Side-chain changes in a minibinder against a Bacteroidota GNAT family N-acetyltransferase

The surface covered by this 71-residue minibinder spanned helices, strands and connecting loops of its target, a GNAT family N-acetyltransferase from Bacteroidota. The binder met it with three helices and a C-terminal tail. All structures and effects on binding described here were computed, not measured.

Target sequence: MKIIEVKKEEISVIKKLAYTIWPDTYKEILSVEQIEYMLNLFYNEEALLKQMKKQNFLLLEEKDQFIGFASYEINSKIKKTKLHKIYILPNLQGRGLGRFLLNEIIKRAQEANNLHLFLNVNKYNNALHFYKKIGFQVIADEVIPIGNNYVMDDFVLEKKID

Starting binder sequence: MSERARAERIDAFLAELMGVIRETKTREEARRVYREAMRLAARQLGLTPAEFERAYQEFLIDYGRDPPPGF

The two are predicted to dock like this:
Amino acid sequence: MKIIEVKKEEISVIKKLAYTIWPDTYKEILSVEQIEYMLNLFYNEEALLKQMKKQNFLLLEEKDQFIGFASYEINSKIKKTKLHKIYILPNLQGRGLGRFLLNEIIKRAQEANNLHLFLNVNKYNNALHFYKKIGFQVIADEVIPIGNNYVMDDFVLEKKID
Amino acid sequence: MSERARAERIDAFLAELMGVIRETKTREEARRVYREAMRLAARQLGLTPAEFERAYQEFLIDYGRDPPPGF
């Protein structure tokens, strides 16, 4: 397994993975219409290039195949890293691959002297249980409009990584 | 007003809006705040609904309101 830092030339790989993963991840939480709207909003190439200006993107590769991705932002708040994205192909979940990626991001955040890692997770996403198990705590909830009358119902989770 | 000054005013408006949205507790409140912001943006910034929605979407991408992570 390799973790690869993403360059502009690899943005289409991120988009392809997101379009493969999102329908499975969100099928019981979001409508097909909202899934399509959000993929078009956040995962078009222009939007991804804009996000890369502040976020570090990572690809997970196994046996010459890209199988997952993540992105994070060091000092999104004073000495706090935000985990923006972390996704593994559905057929490869349950092998600790998400944790492997997350541990690398924690290490990078620690090396940058950040003291916390925080993230938003949909209130109904099963990943919430995983994050709580590994030391994240709910510190807030947010209801965020994203246009077209769609909203995001999130918990904000935070973990000390000092 | 220069294009840069207008962009800065739009950015400031959207940053303030995000602060108000973070204090909402329900979907209905969040949607109401968004609709009122669209009307205010028209009056204060001269933005059409489409221009407001594009500016908000671009701000949301920058501000880190990405979809929640999934495993």
């Amino acid at each position: 397994m390799k973790i690869i830092e993403v360059k502009k030339e690899e943005i289409s790989v991120i988009k392809k993975l997101a379009y493969t993963i999102w329908p499975d991840t969100y099928k019981e939480i979001l409508s097909v219409e909202q899934i399509e709207y959000m993929l078009n909003l956040f995962y078009n190439e222009e939007a991804l290039l804009k996000q890369m200006k502040k976020q570090n993107f990572l690809l997970l590769e196994e046996k010459d195949q890209f199988i997952g991705f993540a992105s994070y932002e060091i000092n999104s708040k004073i000495k706090k890293t935000k985990l923006h994205k972390i996704y593994i192909l559905p057929n490869l979940q349950g092998r600790g691959l998400g944790r492997f990626l997350l541990n690398e991001i924690i290490k990078r955040a620690q090396e940058a002297n950040n003291l916390h890692l925080f993230l938003n997770v949909n209130k109904y996403n099963n990943a919430l249980h995983f994050y709580k198990k590994i030391g994240f705590q709910v510190i807030a909830d947010e209801v965020i409009p994203i246009g077209n009358n769609y909203v995001m119902d999130d918990f904000v989770l935070e973990k000390k990584i000092d | 007003m220069s294009e840069r000054a207008r962009a800065e005013r739009i950015d400031a408006f959207l940053a303030e809006l995000m602060g108000v949205i973070r204090e909402t507790k329900t979907r209905e409140e969040a949607r109401r705040v968004y609709r009122e912001a669209m009307r205010l943006a028209a009056r204060q910034l001269g933005l059409t609904p489409a221009e407001f929605e594009r500016a908000y979407q671009e701000f949301l991408i920058d501000y880190g309101r990405d979809p929640p992570p999934g495993f």

The Q57->M/P67->V design was predicted to perform on a par with the starting binder, which was retained. In helix 3, methionine gave up a hydrogen bond to target Y37, kept target L41 and reached target I146. In the tail, V67 made a backbone hydrogen bond to target Y87, where proline had made only glancing contact.

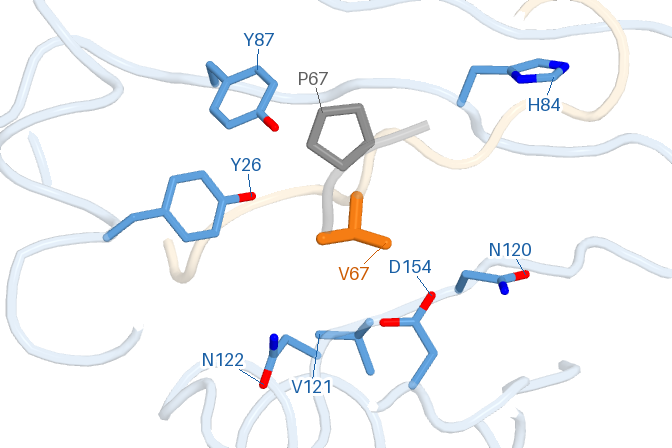
P67->V near target H84, Y87 and N120, with the old binder laid onto the new pose (old side chain gray, new orange, target residues blue). In every panel, a dashed line is a polar contact in that particular model; only those that persist from model to model count as bonds in the text.

The E58->A/R65->Y variant also performed on par with the start in the predictions and was not kept. Alanine preserved the backbone hydrogen bond to target K50. Y65 traded a salt bridge to target E142 and a like-charge approach to target K82 for broader packing and a hydrogen bond to target D154, with no evident net benefit.

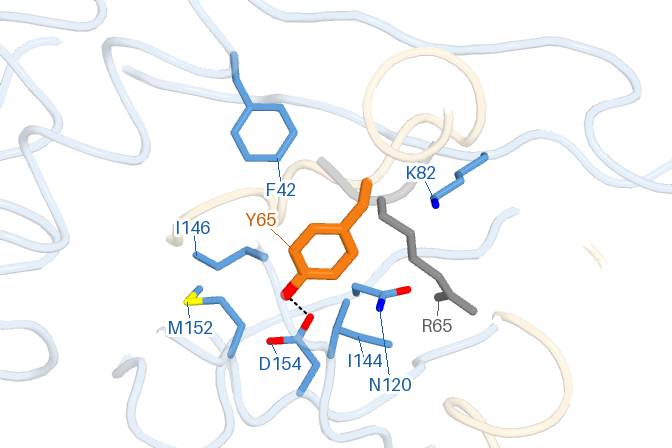
R65->Y among target N120, I144, I146, M152 and D154.

The E58->Q/I61->V model looked like neither a better nor a worse binder than the start, which again remained. Glutamine kept the backbone bond to target K50. The shorter V61 still touched target A47, K50 and Q51 but no longer reached target L41 or F42.

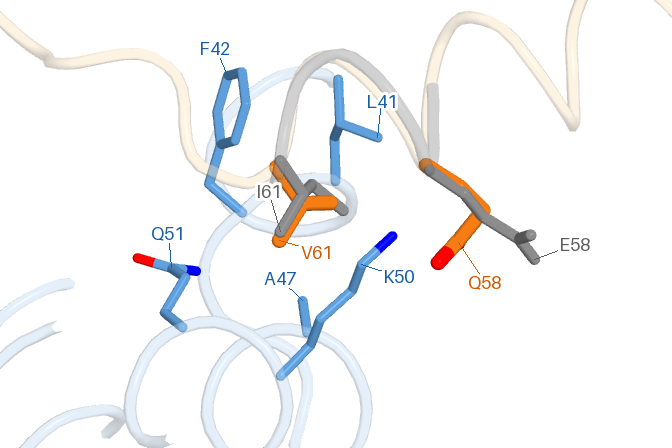
I61->V and E58->Q beside target F42, A47, K50 and Q51.

The I21->Y/G70->I design was predicted to perform worse than the start. Tyrosine in helix 1 rested on target I144 and P145, as isoleucine had, while I70 in the tail only grazed the target. The added bulk brought no firm new contact, but the contacts did not explain the decline.

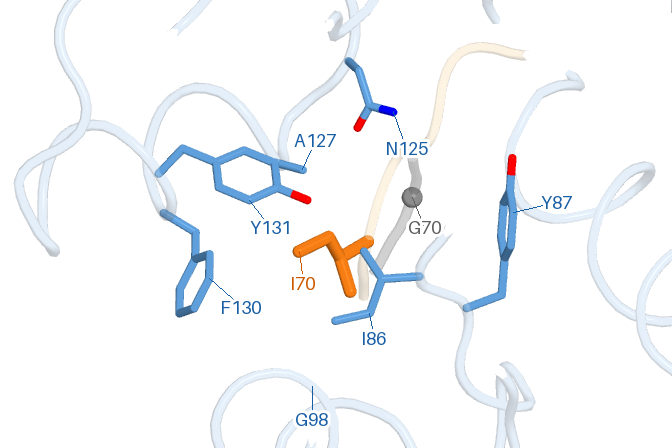
G70->I near target I86, N125, A127 and Y131.

The K25->Y/D62->P variant performed far worse than the start in the predictions. K25 had only brushed target V143, whereas D62 had formed a salt bridge with target K50. Proline may have disrupted helix 3, but the binder could not be placed reliably, leaving the cause uncertain.

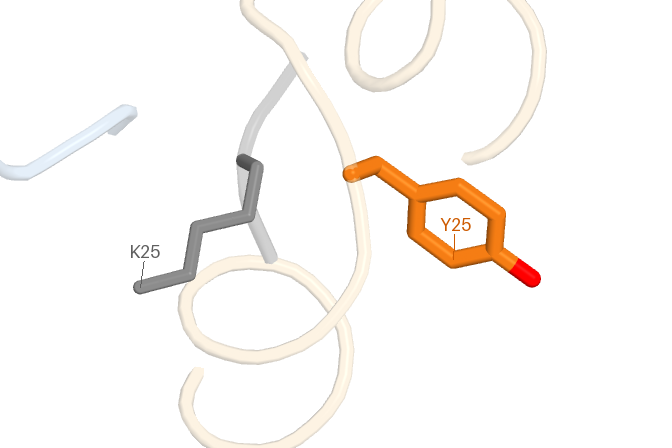
K25->Y, with no target residue close enough to be drawn.

The S2->D/P69->T model looked like a better binder than the start, and both changes were carried forward. Position 2 had no lasting target contact in either form. P69 had leaned on target I86, whereas T69 hydrogen-bonded to the backbone of target N120. Unlike proline, threonine can donate hydrogen bonds, which plausibly suited this target strand.

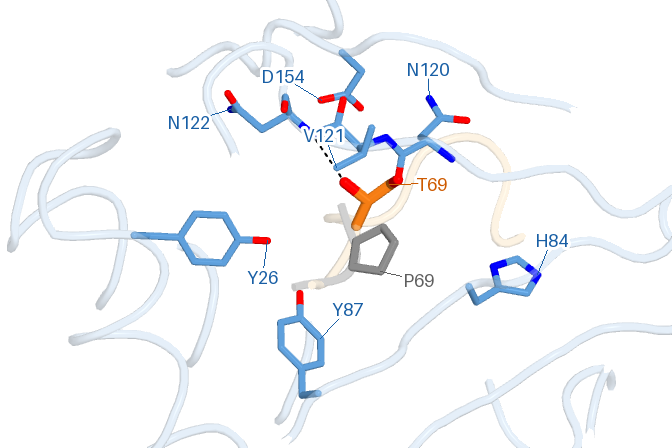
P69->T near target Y87, N120 and V121.

The R27->W/L60->I design was predicted to perform worse than the best design so far. In helix 2, tryptophan added packing against target V143 but replaced the salt bridge to target D153 with a hydrogen bond. In helix 3, I60 kept target I146 and lost target F42. Either loss could have contributed.

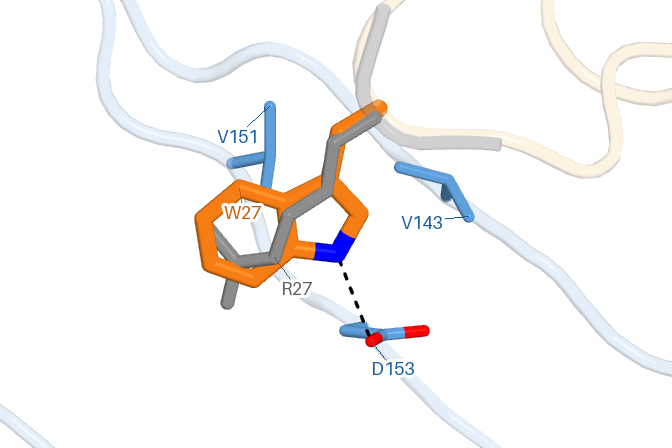
R27->W beside target V143, V151 and D153.

The R65->V/F71->Y variant performed better than the best design so far in the predictions and replaced it. Both tail positions had been only loosely engaged in the parent. V65 now lay against target I144, and Y71 against target I86, G98 and F130, with a hydrogen bond to the backbone of target R99. Firmer nonpolar contact at either position may have helped.

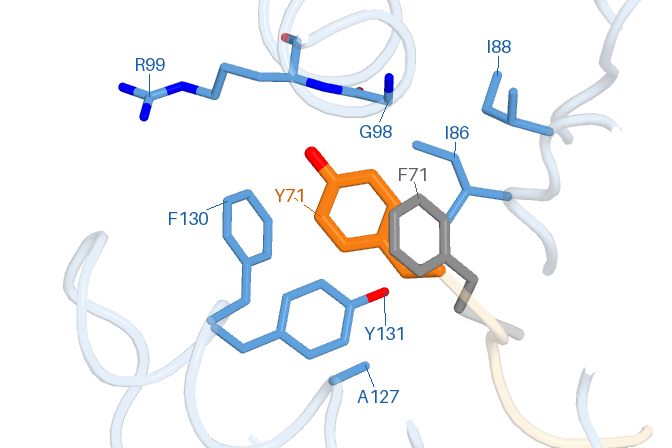
F71->Y among target I86, G98, R99 and F130.

The G70->N/Y71->E model looked like a worse binder than the best design so far. N70 made only faint contact. E71 left target I86 and hydrogen-bonded to the backbone of target G94 and G96. The pose shifted, and binder I21 and E53 lost contacts, suggesting that the more polar tail seated the binder less well.

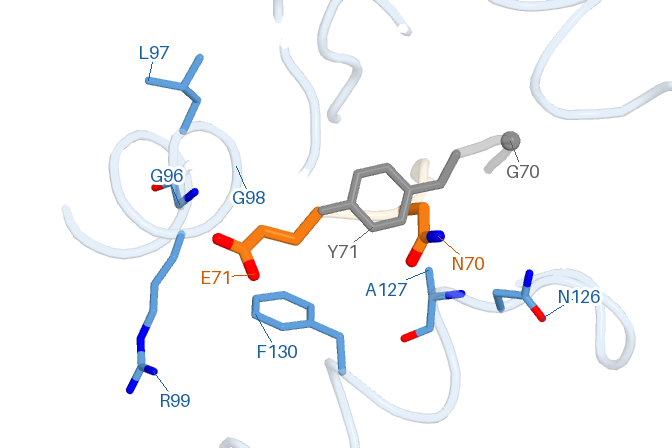
Y71->E and G70->N near target G96, R99 and F130, with the old binder laid onto the new pose.

The A50->E/Y71->F design was predicted to outperform the best design so far, and both changes were adopted. Binder position 50 made no stable target contact either way. The restored F71 lost the bond to target R99 but extended its packing to target A127 and Y131, while its backbone bonded to target T25, I86 and Q93. A ring without a hydroxyl may have fitted this largely nonpolar site more closely.

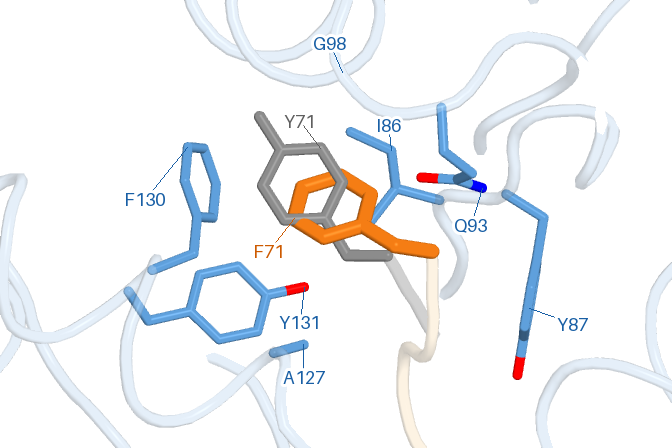
Y71->F among target I86, Q93, A127, F130 and Y131.

The D66->Y/P68->V variant performed far worse than the best design so far in the predictions. Y66 gained packing but surrendered a salt bridge to target K85 and hydrogen bonds to target Q55 and H84. V68 made its backbone bond to target N120 instead of Y87. The missing charge, the loss of proline's rigidity, or both may have rearranged the tail.

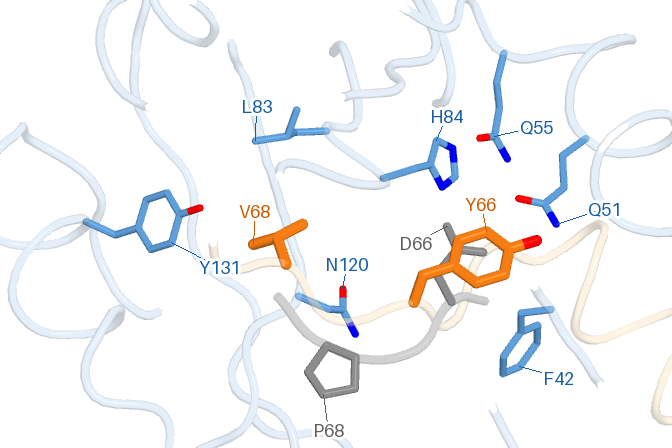
P68->V and D66->Y near target F42, H84 and N120, with the old binder laid onto the new pose.

The R35->E/T69->P model looked like a far worse binder than the best design so far. Position 35 lost only a light touch on target N149. T69 had by now formed two hydrogen bonds to the backbone of target N120, and proline, lacking both an amide hydrogen and a hydroxyl, made neither. That seemed the likelier cause, although it was not isolated.

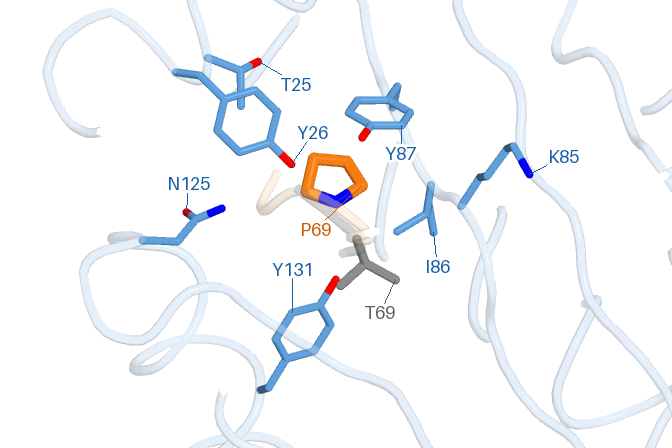
T69->P beside target K85, I86, Y87 and Y131.

The Q57->L/T69->I design was predicted to perform worse than the best design so far. L57 lay on target L41 and I146 without glutamine's hydrogen bonds. I69 lost the bonds to target N120 and moved against target T25, Y26 and Y87, suggesting that a branched shape alone could not stand in for threonine.

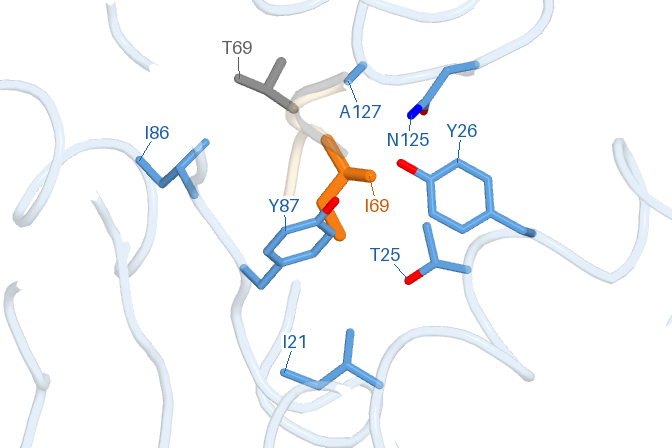
T69->I beside target T25, Y26 and Y87.

The L60->S/F71->Y variant performed far worse than the best design so far in the predictions. Small, polar S60 lost leucine's hold on target I146, and Y71 no longer packed against target I86, A127 or Y131. Since Y71 had earlier appeared in an improved design, serine may have accounted for much of the drop.

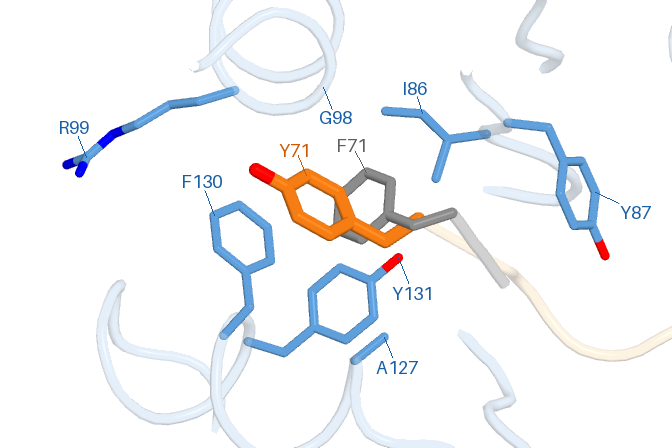
F71->Y near target I86, G98, F130 and Y131.

The R22->Y/Q57->F model looked like neither a better nor a worse binder than the best design so far and was not kept. Y22 exchanged a salt bridge to target E142 for packing on that residue and target I144. F57 covered target L41 and I146 without hydrogen bonds, so new packing may have offset the lost polar contacts.

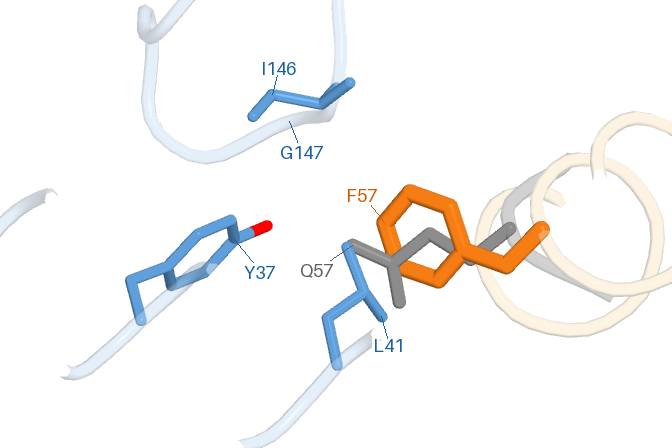
Q57->F beside target Y37, L41 and I146.

The R4->A/P67->L design was predicted to perform far worse than the best design so far. Position 4 had no persistent target contact before or after. P67 had rested on target W22 and F42, whereas leucine met target K85 instead, and binder D66 lost its bond to target Q55. Leaving the aromatic pair may have been costly; valine had been tolerated here before that contact formed.

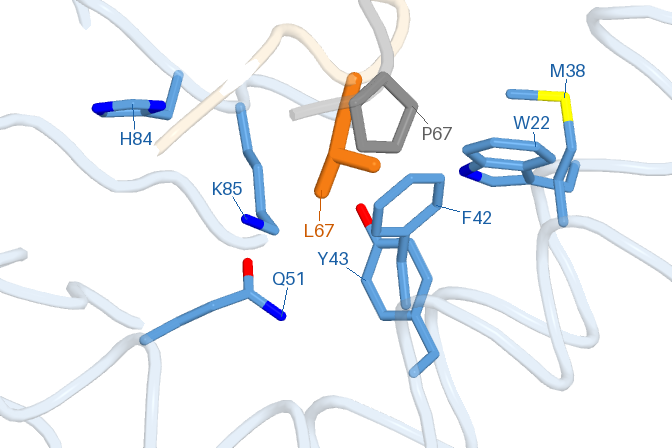
P67->L near target W22, F42 and K85.

The I21->V/I61->Y variant performed far worse than the best design so far in the predictions. V21 retained target I144 and P145. Y61 added contacts with target L41 and Q51, but binder E53, Q57 and P68 lost interactions, so the larger ring may have been accommodated at their expense.

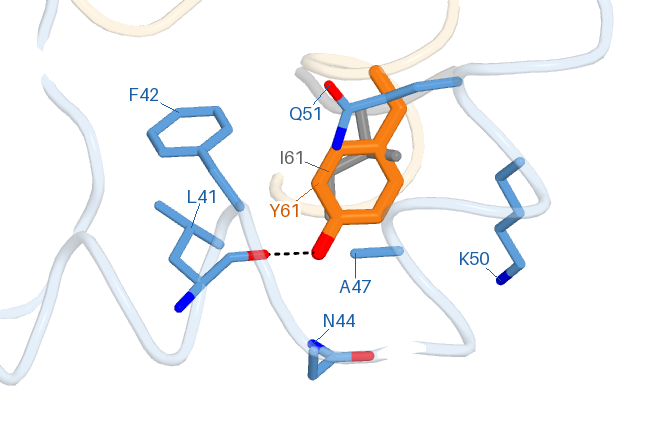
I61->Y among target L41, F42, A47, K50 and Q51.

The R27->L/T69->Y model looked like a far worse binder than the best design so far. Leucine kept arginine's packing but could not form its salt bridge to target D153. Y69 lay against target Y87 and A127 without threonine's hydrogen bonds to target N120 and Y131. Both polar losses plausibly mattered.

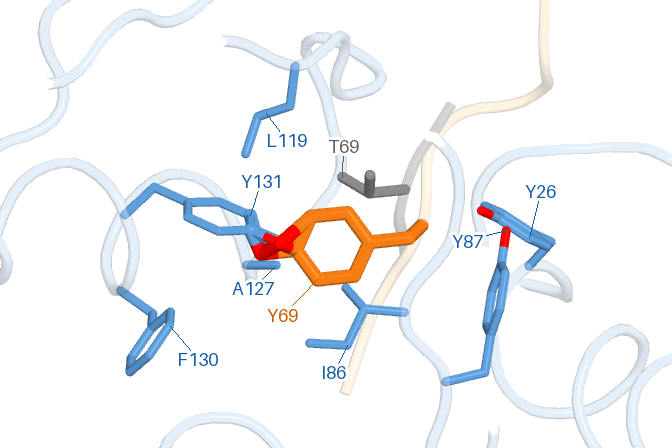
T69->Y near target Y87, A127 and Y131.

The best design overall carried S2->D/A50->E/R65->V/P69->T. It was predicted to bind far better than the start, and its interface was modelled with confidence.

Final binder sequence: MDERARAERIDAFLAELMGVIRETKTREEARRVYREAMRLAARQLGLTPEEFERAYQEFLIDYGVDPPTGF

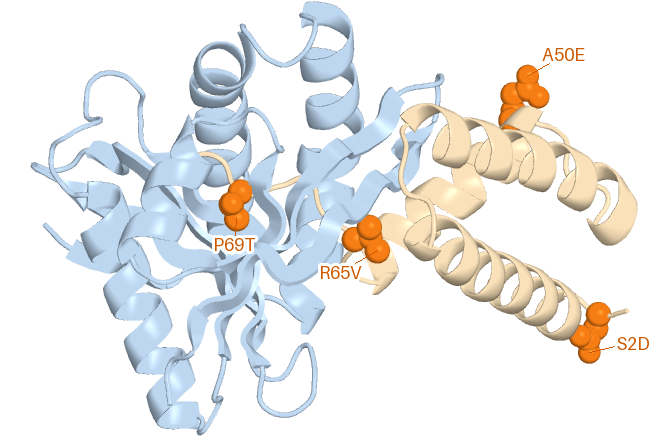
The whole final complex, with the target pale blue, the binder pale orange and side chains that differ from the start as orange spheres.

Because changes came in pairs, preferences at single positions remained inferences. In the binder's tail, the predictions favored a small hydrogen-bond donor, T69, against the backbone of target N120, and a nonpolar ring, F71, among target I86, F130 and Y131. They also favored a hydrophobic V65 on target I144, an acidic D66 beside target K85, prolines at 67 and 68, and glycine at 70.

On the binder's helices, they favored a positive R27 opposite target D153 and medium-sized aliphatic residues on nonpolar patches: I21 on target I144 and P145, L60 on target I146, and I61 on target F42 and A47. Binder positions 22, 57 and 58 appeared more tolerant. The predictions disfavored designs that put tyrosine at 21 or 61, serine at 60, proline at 62 or glutamate at 71, removed the charge at 27 or 66, or gave up threonine at 69.